Reading an antibody interface on a LysR substrate-binding domain, one step at a time

The target is a LysR substrate-binding domain-containing protein from unclassified Sphingobacterium; domains of this family typically sense small molecules that tune transcription. The binder is an antibody Fv, a heavy and a light variable domain, each numbered sequentially along its own chain.

Target sequence: MENGKLDLGIMRAPIYSNELLTTPLFEDPMVIVGPSQVEFNSINFFNESFISFNQKYASEYHRLVINTCNRMGFEPKIVHQSNSMSSILELVAQGLGLAVVPYSTIKQYPHLNLKIMKLEIMDSKTEVILVSNIKSKNSALGEFIACIQKEYIDFNAS

Starting design, heavy then light: VH: QVQLQESGPGLVKPSETLSLTCAVSGYSISDFYILGWIRQPPGKGLEWIGSIYNDGSTNYNPSLKSRVTISVDTSKNQFSLKLSSVTAADTAVYYCAGNGPGRVGLYNWGQGTLVTVSS VL: QSVLTQPPSVSAAPGQKVTISCSGSSSNLGKYAFSWYQQLPGTAPKRLIYDNKRRSSGIPDRFSGSKSGTSATLGITGLQTGDEADYYCGTLESPRSWVFGGGTKLEIK

Here is the predicted structure of the unmutated complex.
Amino acid sequence: MENGKLDLGIMRAPIYSNELLTTPLFEDPMVIVGPSQVEFNSINFFNESFISFNQKYASEYHRLVINTCNRMGFEPKIVHQSNSMSSILELVAQGLGLAVVPYSTIKQYPHLNLKIMKLEIMDSKTEVILVSNIKSKNSALGEFIACIQKEYIDFNAS
Amino acid sequence: QVQLQESGPGLVKPSETLSLTCAVSGYSISDFYILGWIRQPPGKGLEWIGSIYNDGSTNYNPSLKSRVTISVDTSKNQFSLKLSSVTAADTAVYYCAGNGPGRVGLYNWGQGTLVTVSS
Amino acid sequence: QSVLTQPPSVSAAPGQKVTISCSGSSSNLGKYAFSWYQQLPGTAPKRLIYDNKRRSSGIPDRFSGSKSGTSATLGITGLQTGDEADYYCGTLESPRSWVFGGGTKLEIK
Repeated sequence: MENGKLDLGIMRAPIYSNELLTTPLFEDPMVIVGPSQVEFNSINFFNESFISFNQKYASEYHRLVINTCNRMGFEPKIVHQSNSMSSILELVAQGLGLAVVPYSTIKQYPHLNLKIMKLEIMDSKTEVILVSNIKSKNSALGEFIACIQKEYIDFNAS
Repeated sequence: QVQLQESGPGLVKPSETLSLTCAVSGYSISDFYILGWIRQPPGKGLEWIGSIYNDGSTNYNPSLKSRVTISVDTSKNQFSLKLSSVTAADTAVYYCAGNGPGRVGLYNWGQGTLVTVSS
Repeated sequence: QSVLTQPPSVSAAPGQKVTISCSGSSSNLGKYAFSWYQQLPGTAPKRLIYDNKRRSSGIPDRFSGSKSGTSATLGITGLQTGDEADYYCGTLESPRSWVFGGGTKLEIK
């Protein structure tokens, strides 16, 4: 947005930096998504192909996906890795596999015909946070953060 | 409401086959992801016998594997356990249990049925 | 080869607090989501806690679960005589292979 230094960003936890201040927005549980016609009752996750983020660029997310599947009792067969969530969800919608994704991401792609399975693995989630520079001198930042917190809570609660 | 109910003979002679059926009501058996059998000898703990998945594949406790068969009859909304060549050590309360997809642990349990192996 | 190890019994007076431990290995508790089961006298087991610390529907908050590495703990506060039961931890030993702890008998005295 600014021509210079970024004062604020939105990202998923965790981050490790002495120069960044984090403010929680919401927690976003992991779900399994499939093509709209999938019958989750009739598939066995041991035999299904999964599509995920590239392990090299998103190692924490990859670990979260693997841990989610392990806690459900299976090892996912990851047959394709992508660098974007839109590409992952497009491939799922085309019937090329399943994916483990944060629940809120599906709201960003309402044009895709996807089917969701919610999980009893409730601690497998991402935390969406606001990230700001500890040394920021922008006096309006606190009010702006509060406004963003309310908008995101309202949006994701609906 | 989902209910599981075990049935079968309460007395089985040594060397014969123990055969139990679990009837499912209030829910289609084809909507379970996993169905399993657990047993509990009198005064002792729980022992997993084996499971059958929604795709028909099975997995059995290695200590019992050569003697166990689990199968599903979707037309009767039932699944079954056969345990061959029984001995007195197979005397136990037998439970059926199961879960739908995306759930953790064993949520739905039958009431249990005692099977005594005795001549 | 890993067996979930629980103390065979614990006892406490009404109103007190008790903890029940479950020790496993990296191949079970260290990897898979686990559950606690309550078995009241003469009844089938009931899933009390799932996914390490989540209470099943209708379970009061005086029941709590936690996990640290390969060890799990069930905590029960405000003990009532109706809590007298056998308690089992359970999880996967490997994909599709289940294992239960030996069980802990809770006596209310």

How does the starting design sit? The heavy chain covers target residues Asn41 to Phe45 with its first two binding loops, CDR-H1 and CDR-H2, and reaches Met117 and Glu120 with the third, CDR-H3. The light chain lies over Phe46, the stretch from Asn70 to Gly73, and the loop from Glu120 to Asp123. Nothing here was measured in a laboratory: the structures are modelled, and each effect is called from a structure prediction model's score for the interface. Each step changes the working design, which is replaced only when a variant is predicted to bind better.

Q: What happens with heavy Y33F/G102S and light P95A, in CDR-H1, CDR-H3 and CDR-L3?

A: The trio is predicted to bind worse, so the working design stays. Heavy Tyr33 had hydrogen-bonded to target Asn44 and packed on Phe45; heavy Gly102 had paired backbone to backbone with Glu120; light Pro95 had packed on Phe46. The model no longer places the variant reliably, so its new contacts cannot be read. One likely factor is that Phe33 lacks the hydroxyl needed for a side-chain hydrogen bond, though the three substitutions cannot be separated.

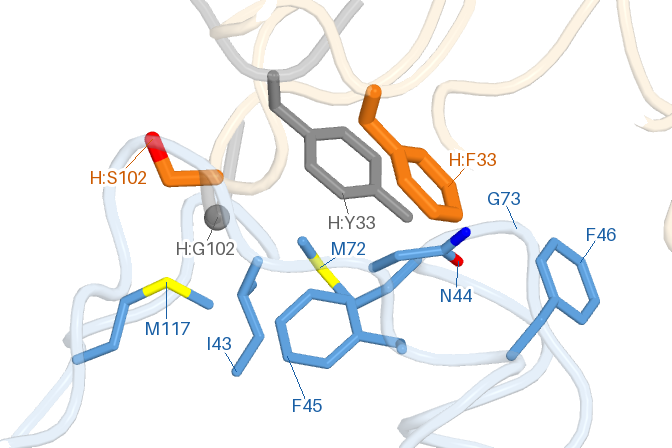
Heavy Y33F and G102S, old side chains gray and new ones orange, near target residues Asn44, Phe45 and Met117 in blue. Only one of the repeated predictions is pictured each time, with dashes for its possible hydrogen bonds; a bond that most other predictions lack is treated as absent in the text.

Q: Next, heavy N54Y in CDR-H2 with light D51S/N52Y in CDR-L2. What do they do?

A: Predicted binding is much reduced, and the substitutions are dropped. Heavy Asn54 had packed on target Asn41 and hydrogen-bonded to the backbone of Asn41 and Ile43. Light Asp51 had formed a salt bridge with Arg71, and light Asn52 had only grazed that residue. No trustworthy pose replaces these contacts. Ser51 carries no charge to pair with Arg71, which may be part of the loss; the bulk of Tyr54 may be another part.

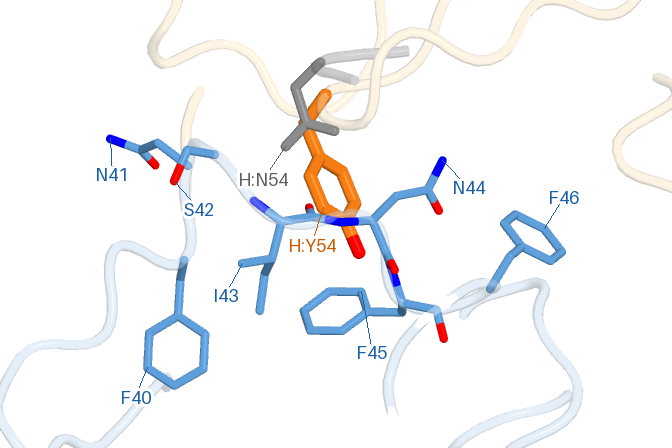
Heavy N54Y, the variant laid onto the earlier design's pose, near target residues Asn41, Ser42 and Ile43.

Q: How does the working design respond to heavy Y33S in CDR-H1, light Y50R in the framework and light L92K in CDR-L3?

A: This is a far poorer predicted binder, and nothing is carried forward. Heavy Tyr33 had served target Asn44 and Phe45, light Tyr50 had packed on Glu120, and light Leu92 had packed on Gly73. The variant's own contacts are too uncertain to describe. Ser33 has no aromatic ring to lay against Phe45, a plausible contributor, but the step does not show which substitution matters most.

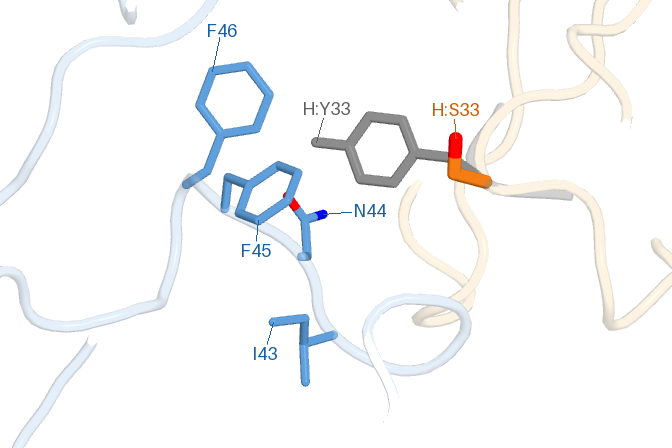
Heavy Y33S, the variant laid onto the earlier design's pose, near target residues Asn44 and Phe45.

Q: And heavy P101D/R103K in CDR-H3, together with light R54L in CDR-L2?

A: The change is expected to hurt badly, so the working design is kept. Heavy Pro101 had packed on target Asn41 and Met117, heavy Arg103 had packed on Glu120 and formed a salt bridge with it, and light Arg54 had packed on Met122. Afterwards the interface is not modelled with confidence. Asp101 would put a charge beside greasy Met117, probably a poor match. Lys103 keeps the positive charge, so charge alone does not explain that part.

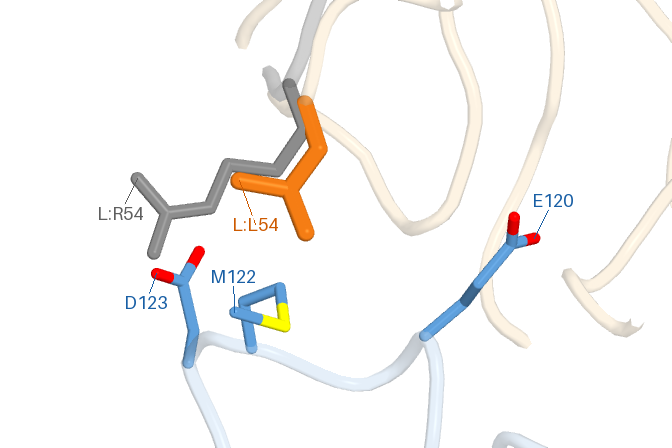
Light R54L, the variant laid onto the earlier design's pose, near target residues Glu120, Met122 and Asp123.

Q: What of a pair, heavy S30L in CDR-H1 and light R54G in CDR-L2?

A: Predicted binding is far worse, and both are set aside. Heavy Ser30 had only grazed target Asn41, while light Arg54 had packed on Met122. The new arrangement is unresolved. Gly54 has no side chain with which to cover Met122, which may cost something, yet these modest starting contacts do not fully explain so large a drop.

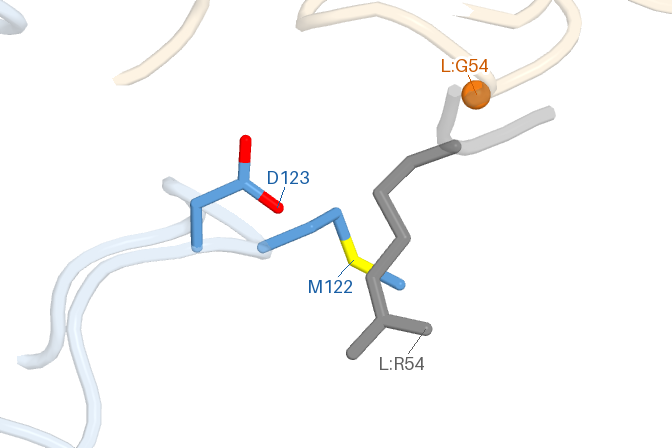
Light R54G near target residues Met122 and Asp123.

Q: Consider heavy V104H in CDR-H3 and light K31D in CDR-L1. Where do they lead?

A: They are predicted to bind much worse, and the working design is unchanged. Heavy Val104 had made a backbone hydrogen bond to target Glu120 and packed on Glu120 and Ile121. Light Lys31 had packed on Asn70 and paired its charge with Glu75. The variant's contacts remain unclear. Asp31 would set a negative charge near negative Glu75, so repulsion is a reasonable suspect, with His104 untested on its own.

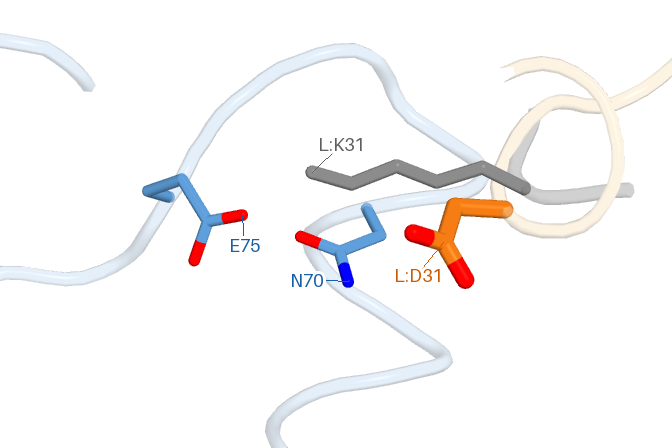
Light K31D, the variant laid onto the earlier design's pose, near target residues Asn70 and Glu75.

Q: Now heavy N54S in CDR-H2 and light P95S in CDR-L3. What changes?

A: Predicted binding is improved, and both substitutions enter the working design. Heavy Ser54 keeps the hydrogen bonds to the backbone of target Asn41 and Ile43, and packs on Ser42 as well as Asn41. Light Ser95 loses the packing on Phe46. Elsewhere, heavy Ser30 gains a backbone hydrogen bond to Asn41, and heavy Tyr33 packs on Asn44 and hydrogen-bonds to the backbone of Phe45. In exchange, heavy Asp55 loses its hydrogen bond to Asn44, heavy Pro101 its packing on Met117, and heavy Val104 its backbone hydrogen bond to Glu120. Ser54 is small and still polar, which probably suits this spot, but the pair was not split.

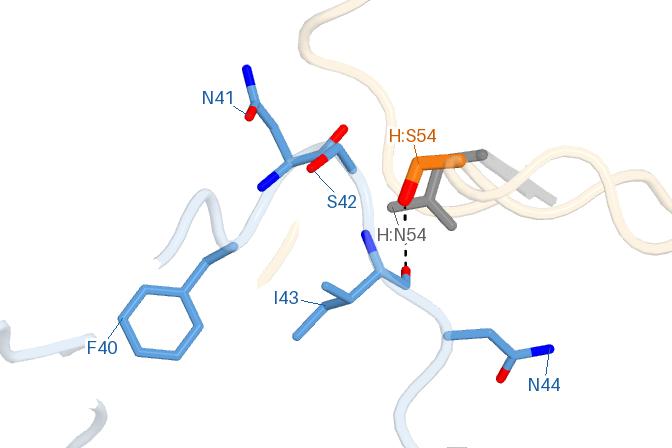
Heavy N54S near target residues Asn41, Ser42 and Ile43.

Q: From there, what do heavy S54I, heavy P101L and light A33S do, in CDR-H2, CDR-H3 and CDR-L1?

A: Together they make a far poorer predicted binder, and Ser54, Pro101 and Ala33 remain. Heavy Ser54 had been hydrogen-bonding to the backbone of target Asn41 and Ile43, heavy Pro101 had touched Phe40 and Met117 only lightly, and light Ala33 had packed on Arg71. No dependable contacts emerge for the variant. Ile54 cannot hydrogen-bond through its side chain, a likely but not isolated part of the loss.

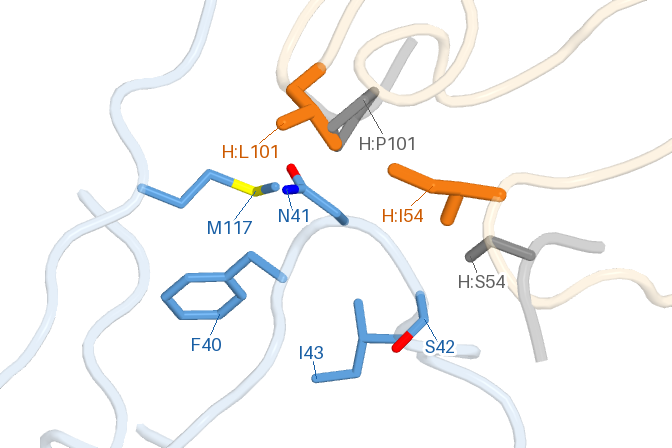
Heavy S54I and P101L near target residues Asn41, Ile43 and Met117.

Q: What about heavy Y53Q in CDR-H2, heavy G102M in CDR-H3 and light R54W in CDR-L2?

A: The three are expected to hurt severely, and none is kept. Heavy Tyr53 had packed on target Asn44, heavy Gly102 had held its backbone pairing with Glu120, and light Arg54 had packed on Met122. The model gives no firm view of what follows. Met102 adds a sizeable side chain where there was none, and may crowd that close backbone contact.

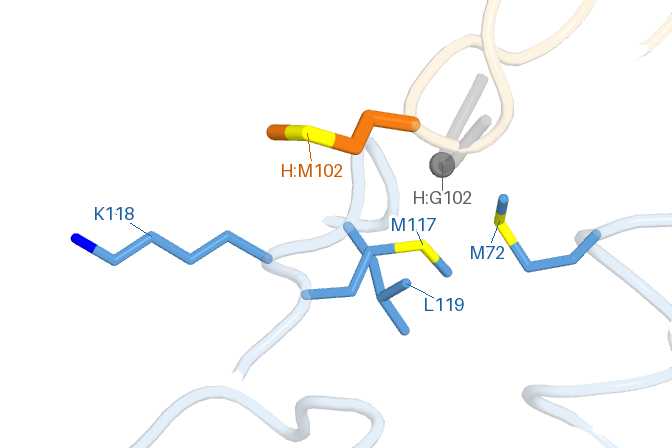
Heavy G102M near target residues Met72, Met117 and Lys118.

Q: Suppose the heavy chain alone changes, with F32Y/Y33G in CDR-H1 and S54K in CDR-H2. What then?

A: Binding is predicted to be far worse, and the working design stands. Heavy Phe32 had barely met target Asn41. Heavy Tyr33 had packed on Asn44 and Phe45 and hydrogen-bonded to both, and heavy Ser54 had held the backbone of Asn41 and Ile43. The new pose is not reliable. Gly33 has no side chain to supply any of the tyrosine's contacts, which could account for much of the loss, though Lys54 is also far longer than serine.

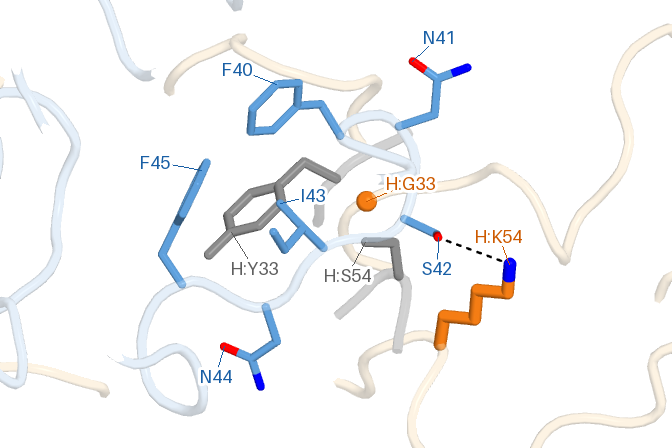
Heavy S54K and Y33G near target residues Asn41, Ile43, Asn44 and Phe45.

Q: How do heavy Y53E in CDR-H2, light Y50F in the framework and light R96Q in CDR-L3 fare?

A: Much worse in predicted binding, so all three are discarded. Heavy Tyr53 had packed on target Asn44, light Tyr50 on Glu120 and light Arg96 on Phe46. What the replacements touch is left uncertain. Glu53 gives up a broad aromatic ring for a charged chain, perhaps weakening the packing on Asn44, but the other two may matter as much.

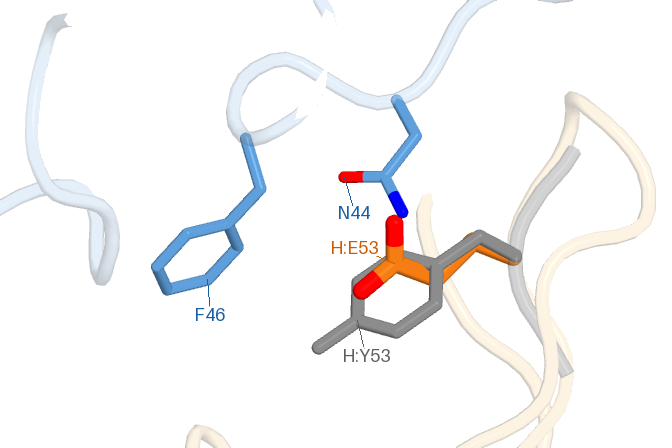
Heavy Y53E, the variant laid onto the earlier design's pose, near target residues Asn44 and Phe46.

Q: What follows from heavy D55Y in CDR-H2, heavy P101V in CDR-H3 and light Y50R in the framework?

A: This trio is a better predicted binder, and all three join the working design. Heavy Asp55 had packed on target Ile43 and Asn44 and hydrogen-bonded to Asn47; Tyr55 packs on Ser42, Ile43 and Asn44 and hydrogen-bonds to Asn44 instead. Heavy Val101 packs on Asn41, Phe45 and Met117, where proline made only light contact. Light Arg50 still packs on Glu120 and adds a salt bridge. Heavy Tyr33 shifts too, packing on Asn41 and hydrogen-bonding to the backbone of Ile43 while giving up its contacts with Asn44, and heavy Asp31 loses its hydrogen bond to Asn41. Opposite charges at Arg50 and Glu120 offer one sensible reason, though Y50R also appeared in a losing trio, so the credit stays shared.

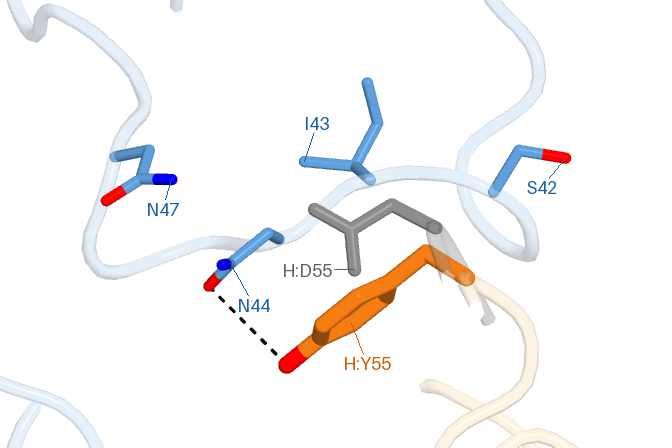
Heavy D55Y near target residues Ser42, Ile43, Asn44 and Asn47.

Q: Does the new working design tolerate heavy Y33G in CDR-H1 with light R54P in CDR-L2?

A: It is predicted to bind far worse with them, and both are rejected. Heavy Tyr33 had packed on target Asn41 and Phe45 and hydrogen-bonded to the backbone of Ile43; light Arg54 had packed on Met122. The variant's interface is not confidently drawn. Losing the whole tyrosine side chain is again a likely cost, with Pro54 a possible second one.

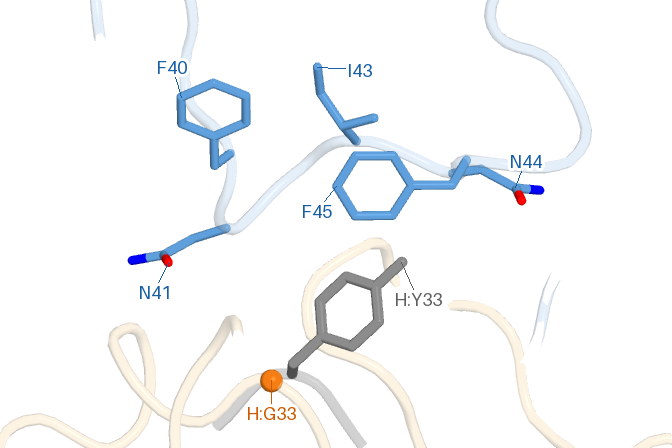
Heavy Y33G near target residues Asn41, Ile43 and Phe45.

Q: What if two CDR-H2 neighbors change at once, heavy S54Y/Y55M?

A: Predicted binding is strongly reduced, and Ser54 and Tyr55 stay. Heavy Ser54 had packed on target Asn41 and hydrogen-bonded to its backbone, while heavy Tyr55 had packed on Ser42, Ile43 and Asn44 and hydrogen-bonded to Asn44. Nothing certain can be said of the new contacts. Tyr54 is much larger than serine and may not fit, in keeping with the earlier loss that included the same residue.

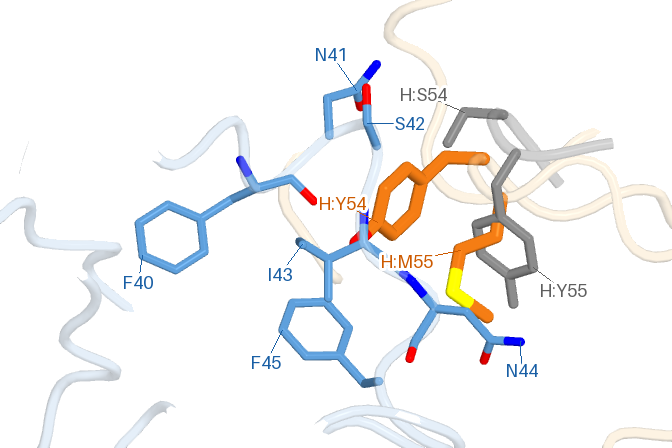
Heavy Y55M and S54Y, the variant laid onto the earlier design's pose, near target residues Asn41, Ser42, Ile43 and Asn44.

Q: And heavy G102R in CDR-H3 with light K31L in CDR-L1 and light N52G in CDR-L2?

A: The result is a far poorer predicted binder, so nothing changes. Heavy Gly102 had paired its backbone with target Glu120, light Lys31 had packed on Asn70 and formed a salt bridge with Glu75, and light Asn52 had just brushed Arg71. The model does not settle the variant's contacts. Leu31 has no charge to offer Glu75, which may contribute, as may the large side chain at 102.

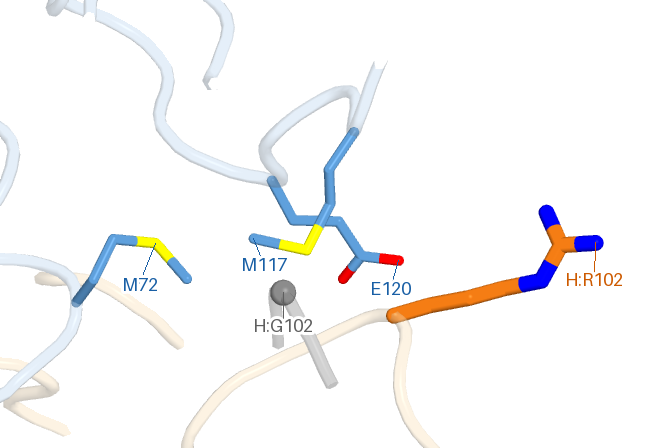
Heavy G102R, the variant laid onto the earlier design's pose, near target residues Met72, Met117 and Glu120.

Q: Finally, what do three light-chain substitutions do, G30D in CDR-L1, N52S in CDR-L2 and S95P in CDR-L3?

A: They are predicted to bind better, and all three are carried forward. Light Pro95 packs on target Phe46, which Ser95 did not. Light Asp30, like the glycine before it, has no lasting contact, and light Ser52 merely grazes Arg71, as asparagine did. Heavy Val101 adds packing on Phe40, and heavy Val104 regains its backbone hydrogen bond to Glu120 and packs there. Against that, heavy Tyr55 loses its packing on Ser42 and its hydrogen bond to Asn44, and light Tyr32 its packing on Asn70. Nonpolar Pro95 against aromatic Phe46 is a plausible help, but the contacts do not explain what G30D or N52S adds.

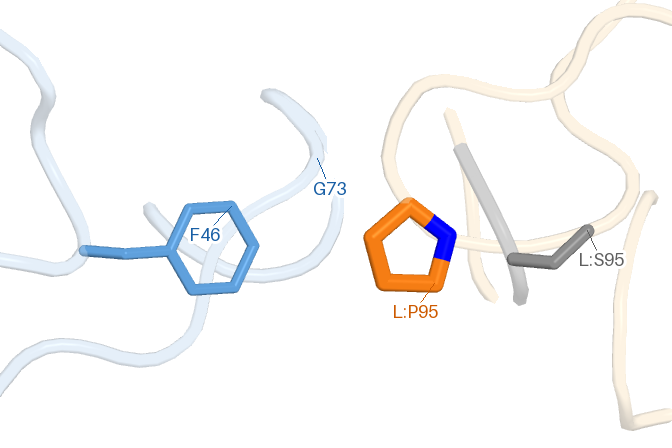
Light S95P, the old binder laid onto the new pose, near target residues Phe46 and Gly73.

The last working design is the overall best, and is predicted to bind far better than the start, with a moderately confident interface. It carries heavy N54S/D55Y/P101V and light G30D/Y50R/N52S; light position 95 is proline again, as at the outset.

Final design, heavy then light: VH: QVQLQESGPGLVKPSETLSLTCAVSGYSISDFYILGWIRQPPGKGLEWIGSIYSYGSTNYNPSLKSRVTISVDTSKNQFSLKLSSVTAADTAVYYCAGNGVGRVGLYNWGQGTLVTVSS VL: QSVLTQPPSVSAAPGQKVTISCSGSSSNLDKYAFSWYQQLPGTAPKRLIRDSKRRSSGIPDRFSGSKSGTSATLGITGLQTGDEADYYCGTLESPRSWVFGGGTKLEIK

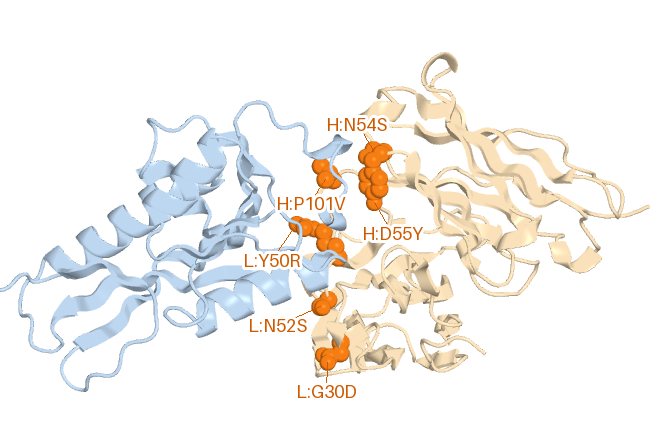
The whole final complex, target pale blue and binder pale orange, with the side chains that differ from the start as orange spheres.

What, then, does this target want from a binder? On the heavy chain, the predictions favor tyrosine at 33, where ring and hydroxyl together serve Asn41, Ile43 and Phe45; every step replacing it lost. At 54 they favor a small polar residue, since serine sits in the best design while tyrosine, isoleucine and lysine appeared only in losing steps. Tyrosine at 55 and valine at 101 give good cover over Ile43 and Asn44, and over Phe40, Phe45 and Met117, though they arrived together. Glycine at 102 looks worth keeping beside Glu120, because serine, methionine and arginine all came with losses.

Glu120 also draws positive charge: heavy Arg103 and light Arg47 and Arg50 all pair with it in the final model. Light Asp51 answers Arg71, and light Arg54 covers Met122; each was replaced only in losing steps. Light Lys31 looks better kept than made acidic or greasy, although its pairing with Glu75 is absent from the final model. Proline at light 95 suits Phe46, but serine there also formed part of an improved design, so that preference is tentative. What the predictions advise against is bulk at heavy 54 or 102, and loss of the tyrosine at heavy 33. Because every step combined substitutions, these remain leads for single-change tests, not settled rules.